Tuning a minibinder against a PadR family regulator

A tyrosine, with lysines a turn or so to either side, marks a helix of our target, a PadR family transcriptional regulator from the TACK group of archaea.

Target sequence, possibly a single domain of the protein: MSAAYRRLIRKLTVENLWLYVLSLLKREPLYGYEVGEKIKKNFGFKPGKVTCYIVLHKLESEGLISSKHSPEKTRNTRSLGPQRKYYVLTAKGEKALERAKSFLKKLSQEL

Starting minibinder, 86 residues long: SNLSPEARAAFSEERMKQALISSKAEMIRKGITAMTAIVKTKNGLPLPAEIELQSDGWVGALVQHGDRMFAFLLDTDGNIEAWRDI

Here is the predicted structure of the unmutated complex.
């Protein structure tokens, strides 16, 4: 397998992680800590933990995903109801994903 | 640069910026994209930071302090952002 092909695969997987994040969120909301494992299970490659949080942060700042909070009972605290941050796909994010899929399909047909 | 109030209370912006810059240089020299480094809170508590180099040249880090997880992001212009993830 050529070095050029390996570079392409890296560009399409780890270097464009947002495609996989948006695809998962189209199916169901996810907590940030779940994203890396779900990418491994569904797409067969493992992103770094820090990278997943950075990508989620960037996607939220661009308006492609939105975070929400849910009650979470961890650490034996009751008074403030610990919260876990989870993510949902926005309408803008769904459009971006569909546009990317259409581009890739057209590109494949024209090469 | 934009540290959340909780991150600003526990961590020095300048100290964290310098730690991430140093870690970026080390990762580039070694040809690696992930490392652990020791960072200190404002009052000198040493904590491990999980640090990852991004493909766009940005650097991200996660630091556990007590029951809080803090995230840091250094861009290529030297601006740092920080927030509490949980």
């Amino acid at each position: 397998m050529s070095a050029a092909y390996r570079r392409l695969i890296r560009k399409l997987t780890v270097e464009n992680l947002w495609l996989y994040v948006l695809s998962l969120l189209k199916r169901e909301p996810l907590y940030g800590y779940e994203v890396g494992e779900k990418i491994k299970k569904n797409f067969g490659f493992k992103p770094g933990k820090v990278t997943c949080y950075i990508v989620l942060h960037k996607l939220e700042s661009e308006g492609l995903i939105s975070s929400k909070h849910s009650p979470e009972k961890t650490r034996n605290t009751r008074s403030l109801g610990p919260q876990r941050k989870y993510y949902v796909l926005t309408a803008k994010g769904e459009k971006a994903l569909e546009r990317a899929k259409s581009f890739l399909k057209k590109l494949s047909q024209e090469l | 640069s934009n540290l959340s109030p909780e991150a600003r209370a526990a961590f020095s912006e300048e100290r964290m910026k310098q730690a991430l810059i140093s870690s970026k240089a080390e990762m580039i020299r070694k040809g690696i994209t992930a490392m652990t480094a020791i960072v200190k809170t404002k009052n000198g508590l040493p904590l491990p930071a999980e640090i990852e180099l991004q493909s766009d040249g940005w650097v991200g880090a996660l630091v556990q302090h007590g029951d809080r997880m803090f995230a840091f992001l250094l861009d290529t212009d030297g601006n740092i952002e920080a927030w509490r993830d949980i």

All structures and binding effects here are predictions, not measurements, and they may be mistaken. Each trial makes one or more swaps in the binder and is compared with the parent, the best design up to that point. Swaps carry forward only when the variant ranks better.

1. Q: What happens with Glu50Tyr, on the binder's second strand? A: The design ranks worse. Glu50 forms a salt bridge with target Lys49, whereas tyrosine only grazes target Val50. A neutral ring probably cannot make up for the lost charge pairing.

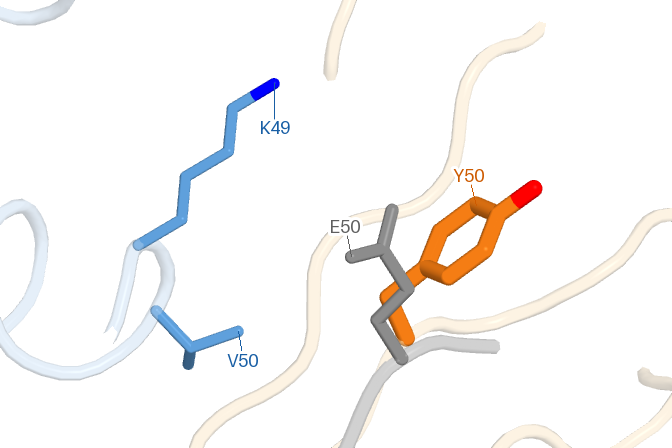
Glu50Tyr beside target Lys49 and Val50, with the old side chain gray, the new one orange and target residues blue. Dashes in these pictures mark polar contacts in a single prediction; the text goes by what most predictions agree on, which may be fewer bonds.

2. Q: How does Ile86Asn, at the binder's C-terminal tip, fare? A: It brings a large predicted gain and becomes the parent. Isoleucine brushes target Gln83, and asparagine brushes both Gln83 and His69 of the target. Elsewhere, binder Trp83 settles against target Ile54 as binder Gln54 loses that contact. A polar tip may suit these surroundings, but such small shifts do not fully explain the gain.

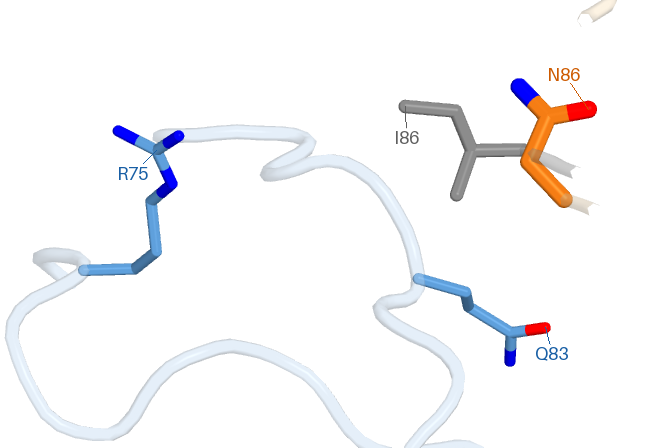
Ile86Asn, with target Arg75 and Gln83.

3. Q: What about Ala19Val in the second helix, together with Thr41Asp in the first strand? A: The ranking is about the same, so the parent stays. Neither position makes lasting contact with the target, before or after the swaps.

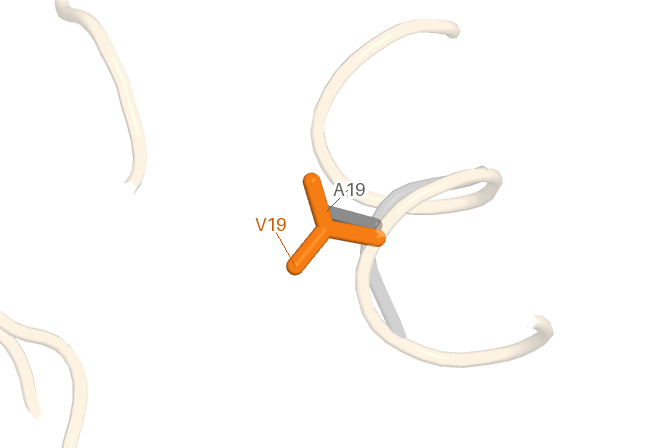
Ala19Val, with no target residue near enough to draw.

4. Q: What does Glu52Tyr do on the second strand? A: The modelled interface deteriorates sharply. Glu52 lies against target Gly48 and Val50, and hydrogen bonds to the target's Thr51 side chain and the backbone of Lys49, Val50 and Thr51. This is the start of a helix, where exposed backbone NH groups welcome a carboxylate. With tyrosine, the binder cannot be placed reliably, so its contacts are unknown; the ring may simply be too bulky.

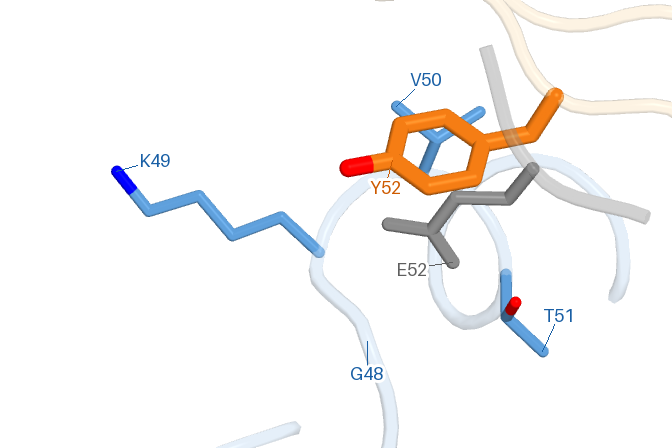
Glu52Tyr, with target Gly48, Lys49, Val50 and Thr51.

5. Q: How do Trp58Gln and Gly60Val work together on the third strand? A: Predicted binding is much weaker. Trp58 rests against target Lys58, while glutamine finds no stable partner. Val60 presses on target Val50 and Ile54, which glycine hardly reaches. Binder Ser55 and Trp83 gain hydrogen bonds to target Glu15 and His57, respectively. However, binder Asp56 loses its salt bridge to target Lys58, and binder Leu62 and Leu73 come away from target Lys49 and Ile54. Valine may wedge the surfaces apart, though neither swap can be blamed alone.

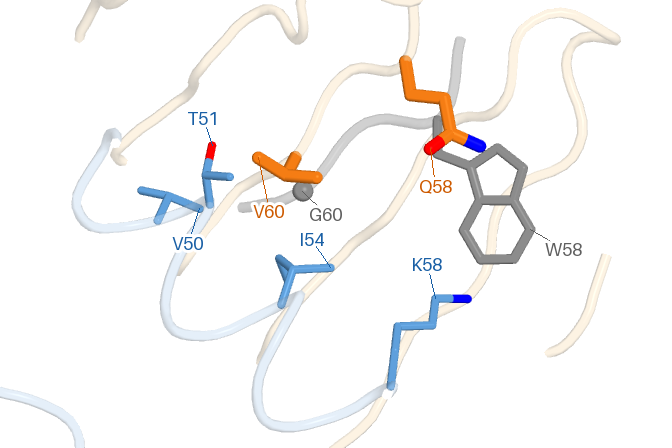
Gly60Val and Trp58Gln, with target Val50, Thr51, Ile54 and Lys58.

6. Q: What follows when Asn86Gln lengthens the terminal side chain? A: Computed binding goes down. The faint contacts move from target His69 and Gln83 to target Gln83 and Arg84, and neighbouring binder Asp85 loses a salt bridge that it makes with target Lys85 in the parent. Both side chains are amides, so the extra length may shift the binder's tail.

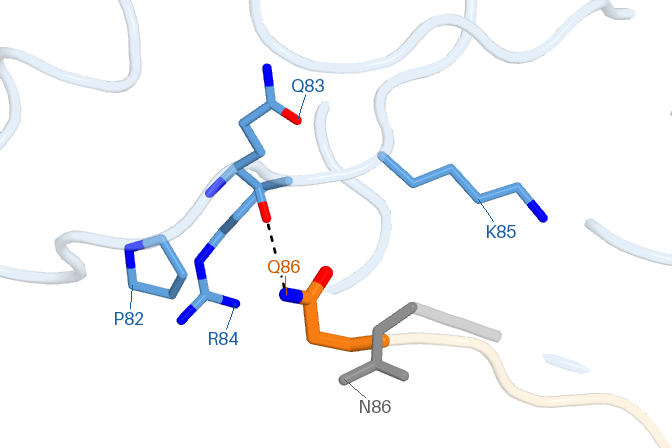
Asn86Gln, with target Pro82, Gln83, Arg84 and Lys85.

7. Q: What is the effect of Trp58Glu on the third strand? A: The modelled interface improves, and this variant is the new parent. Tryptophan's packing against target Lys58 gives way to a salt bridge with the same lysine. With binder Asp56 already paired there, this part of the target appears to favor an acidic patch over an aromatic surface.

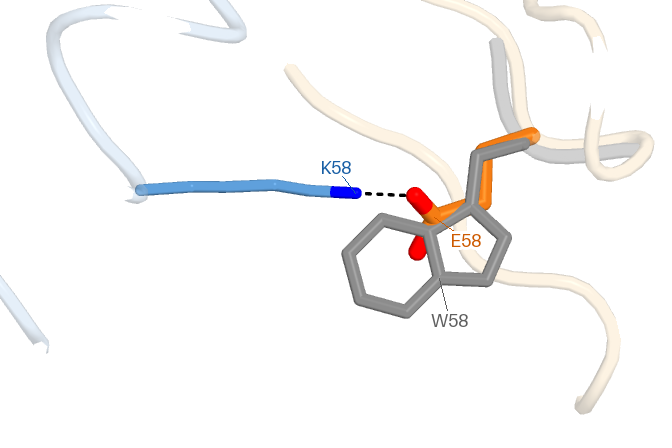
Trp58Glu beside target Lys58.

8. Q: How does the design respond to Ala34Ser in the first strand? A: Predicted binding is essentially unchanged, and the swap is dropped. Neither alanine nor serine keeps in touch with the target, so the added hydroxyl has no evident partner there.

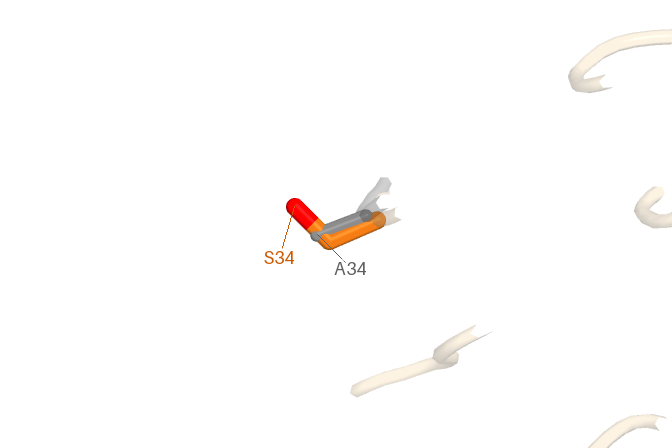
Ala34Ser, with no target residue within drawing distance.

9. Q: What comes of Ala61Phe on the third strand? A: The result is a large predicted loss. Both residues merely skim target Val50, so the contacts do not explain it. One possibility is that the rigid ring fits poorly within the binder's own fold.

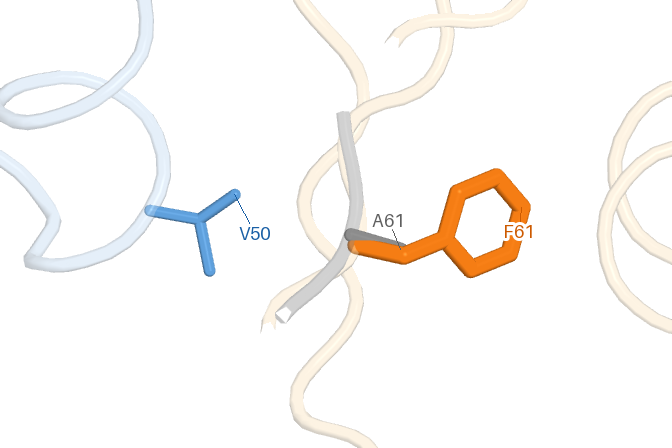
Ala61Phe, with target Val50.

10. Q: How does Glu52Met, on the second strand, compare with the parent? A: It ranks far worse. Methionine still lies against target Gly48 and Val50, but the hydrogen bonds to the start of the target helix vanish, and binder Trp83 loses contact with target Ile54. A long nonpolar side chain may shield those backbone groups from water while offering nothing in return.

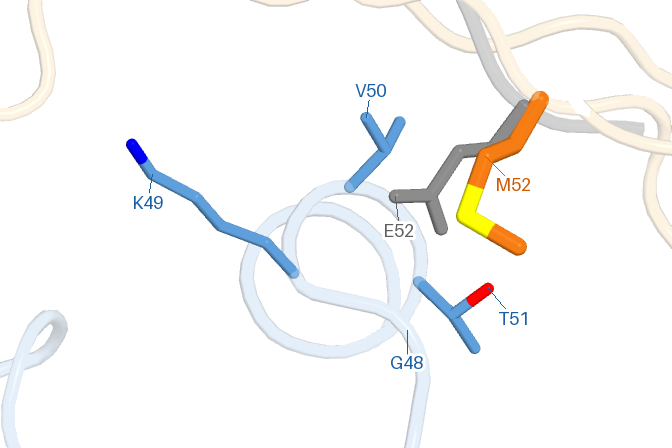
Glu52Met, with target Gly48 through Thr51.

11. Q: What happens when Glu50Asp shortens an acid on the second strand? A: Computed binding goes down steeply. The salt bridge to target Lys49 is lost, leaving a glancing contact with target Val50, although binder Asp67 now meets target Pro82. The charge is the same, so the likely trouble is that aspartate falls short of the lysine in this design.

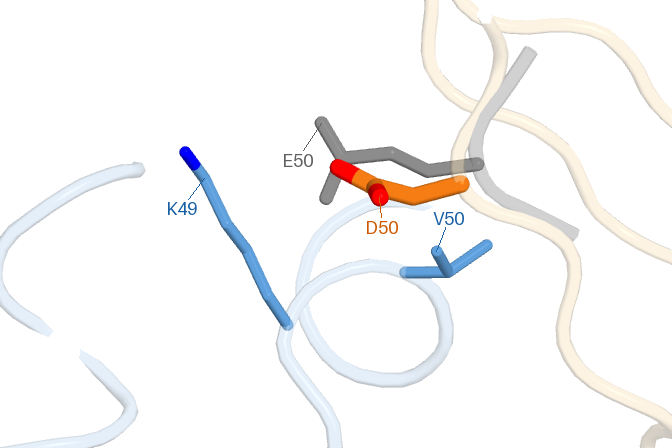
Glu50Asp, with target Lys49 and Val50.

12. Q: What if Glu52Gly removes that strand's side chain at the target helix? A: Predicted binding is weaker. Glycine gives up glutamate's hydrogen bonds and close packing, keeping only a trace of contact with target Val50. The loss is smaller than with tyrosine or methionine, which suggests that a gap costs less here than ill-suited bulk.

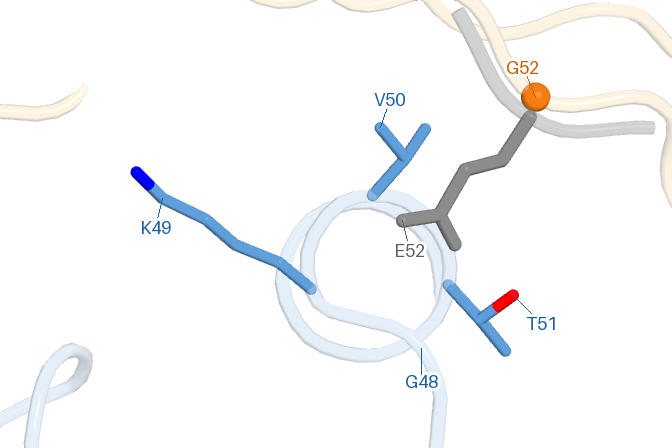
Glu52Gly, with target Gly48 through Thr51.

13. Q: How do Ala61Leu in the third strand and Asp85Val in the tail fare as a pair? A: They rank better, and both pass into the parent. Leu61, like alanine, only skims target Val50. Val85, like aspartate, leans on target Tyr53, whose ring may prefer a nonpolar neighbour. Binder Gln64 and Met69 gain contact with target Leu80, and binder Asp67 with target Pro82, while binder Leu62 leaves target Val50. Closer engagement of that target loop could explain the gain, but the credit cannot be assigned to either swap.

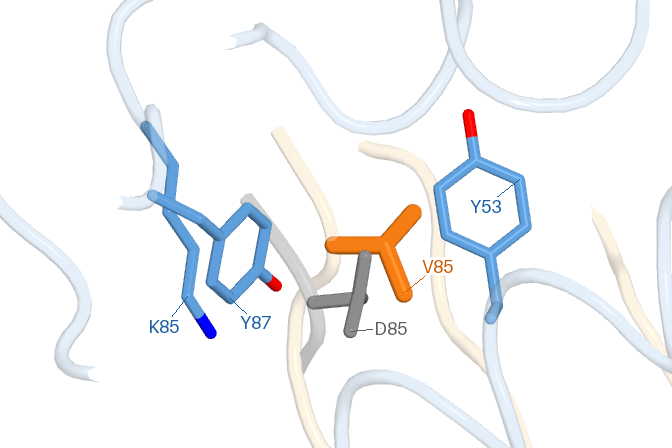
Asp85Val, with target Tyr53, Lys85 and Tyr87.

14. Q: What does Ser55Ala do in the loop between the second and third strands? A: Computed binding holds about level. Alanine sits against target Glu15 just as serine does, so the hydroxyl seems to contribute little.

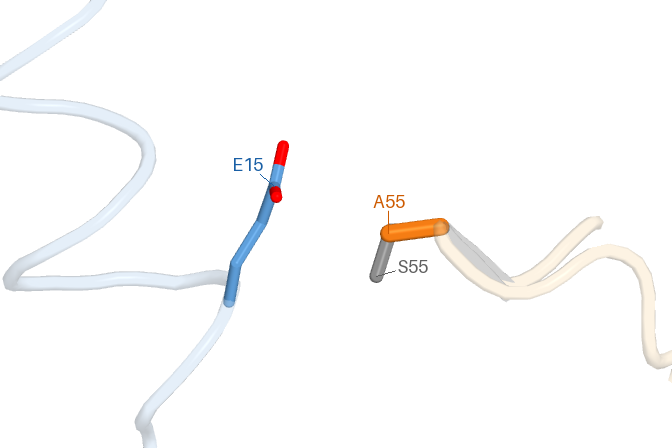
Ser55Ala beside target Glu15.

15. Q: What is the effect of Met69Arg on the fourth strand? A: The ranking hardly moves. Methionine's contact with target Leu80 goes, and arginine puts a positive charge near target Lys49. Binder Arg84 also comes near the like-charged target Arg84. Meanwhile, binder Glu50 and Asn86 fit more closely against target Lys49 and Gln83, respectively, which may offset the repulsion.

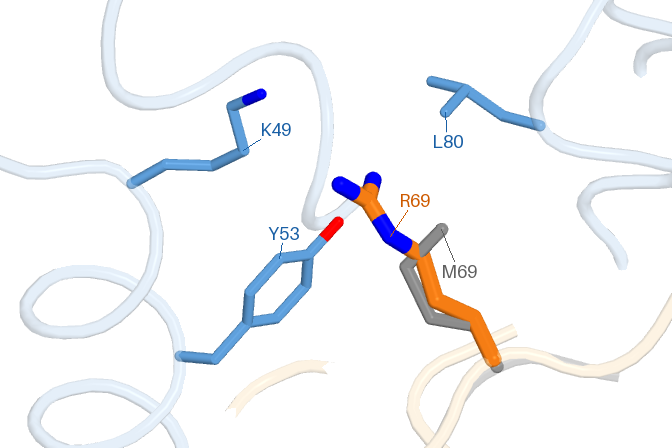
Met69Arg, with target Lys49, Tyr53 and Leu80.

16. Q: Where does Glu52Ala, on the second strand, rank? A: It is roughly even with the parent, which keeps its glutamate. Alanine loses the hydrogen bonds to the target helix and the contact with target Gly48, but stays snug against target Val50. Those bonds therefore look dispensable, at least in this parent. A methyl group may supply packing that glycine lacks without crowding the backbone, though the other swaps at this position were made in earlier parents.

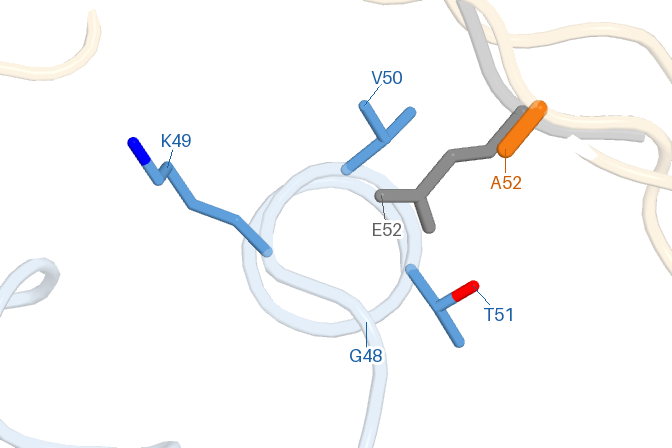
Glu52Ala, with target Gly48 through Thr51.

17. Q: What comes of Asp67Lys, in the loop after the third strand, with Arg84Pro in the fifth strand? A: There is no clear predicted gain or loss. Lysine rests on target Pro82 as aspartate does, and proline preserves the hydrogen bond from the binder's backbone to target Lys85. Neither contact seems to need a particular charge. Binder Gln64, Met69 and Asn86 lose their contacts with target Leu80, which cautions against giving that leucine much weight.

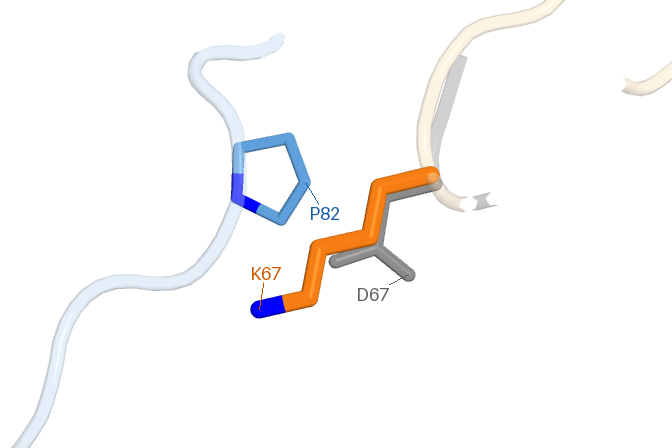
Asp67Lys beside target Pro82.

18. Q: How does the second-strand swap Glu50Asp fare in the present parent? A: Predicted binding is about the same, and Glu50 stays. This time aspartate keeps the salt bridge to target Lys49, although binder Met69 slips off target Leu80. Set beside trials 1 and 11, this suggests that what counts is forming the bridge, and that the shorter acid manages it only in some settings.

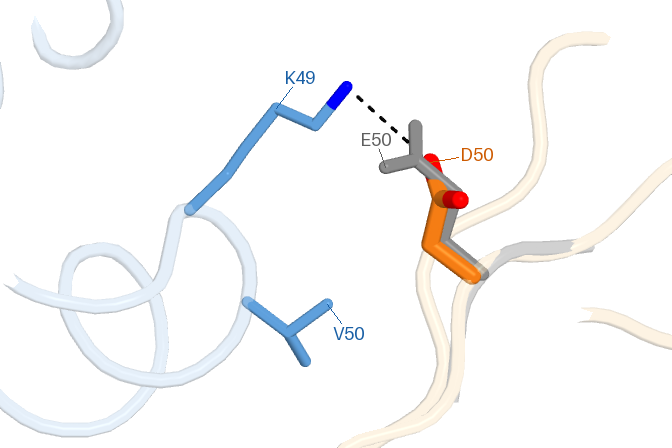
Glu50Asp beside target Lys49 and Val50.

19. Q: What about Ser55Asn in the loop after the second strand, with Arg84Gln in the fifth? A: The modelled interface is about as good as before, so neither swap is kept. Asparagine takes over serine's contact with target Glu15, and glutamine retains the main-chain hydrogen bond to target Lys85. Both positions appear tolerant.

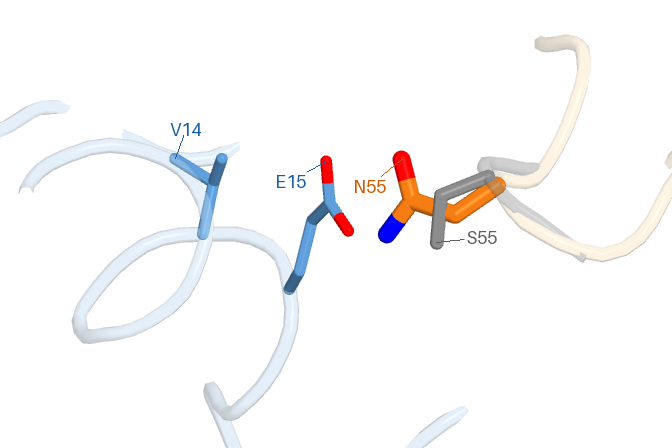
Ser55Asn, with target Val14 and Glu15.

The best design overall comes from trial 13 and carries Trp58Glu, Ala61Leu, Asp85Val and Ile86Asn. It ranks far better than the start, and its interface is predicted with confidence.

Final sequence: SNLSPEARAAFSEERMKQALISSKAEMIRKGITAMTAIVKTKNGLPLPAEIELQSDGEVGLLVQHGDRMFAFLLDTDGNIEAWRVN

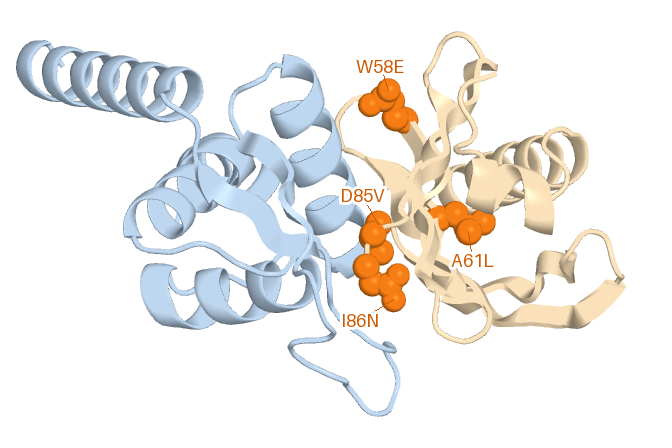
The whole final complex, with the target pale blue, the binder pale orange and side chains that differ from the start as orange spheres.

What does this target want from a binder? The predictions favor acids that reach its helical lysines: binder Glu50 for target Lys49, and binder Asp56 and Glu58 for target Lys58. At the start of that helix they favor binder Glu52, which caps the backbone, although alanine does about as well in the final design. Binder Gln54 and Glu81 add hydrogen bonds to target Thr51 and His57. Binder Leu62, Leu73 and Trp83 cover target Tyr53, Ile54 and His57, but none of these supporting positions is tested by a swap.

In the binder's tail, the predictions favor asparagine at 86 over isoleucine or glutamine; in the final model it hydrogen bonds to the backbone of target Leu80 and Pro82. They also favor nonpolar Val85 against target Tyr53, in combination with binder Leu61. Binder positions 55, 67, 69 and 84 accept the alternatives tried.

The changes to avoid, by these predictions, are those that break the salt bridge from binder position 50, along with bulky uncharged residues or glycine at 52, phenylalanine at 61, and the pairing of Gln58 with Val60.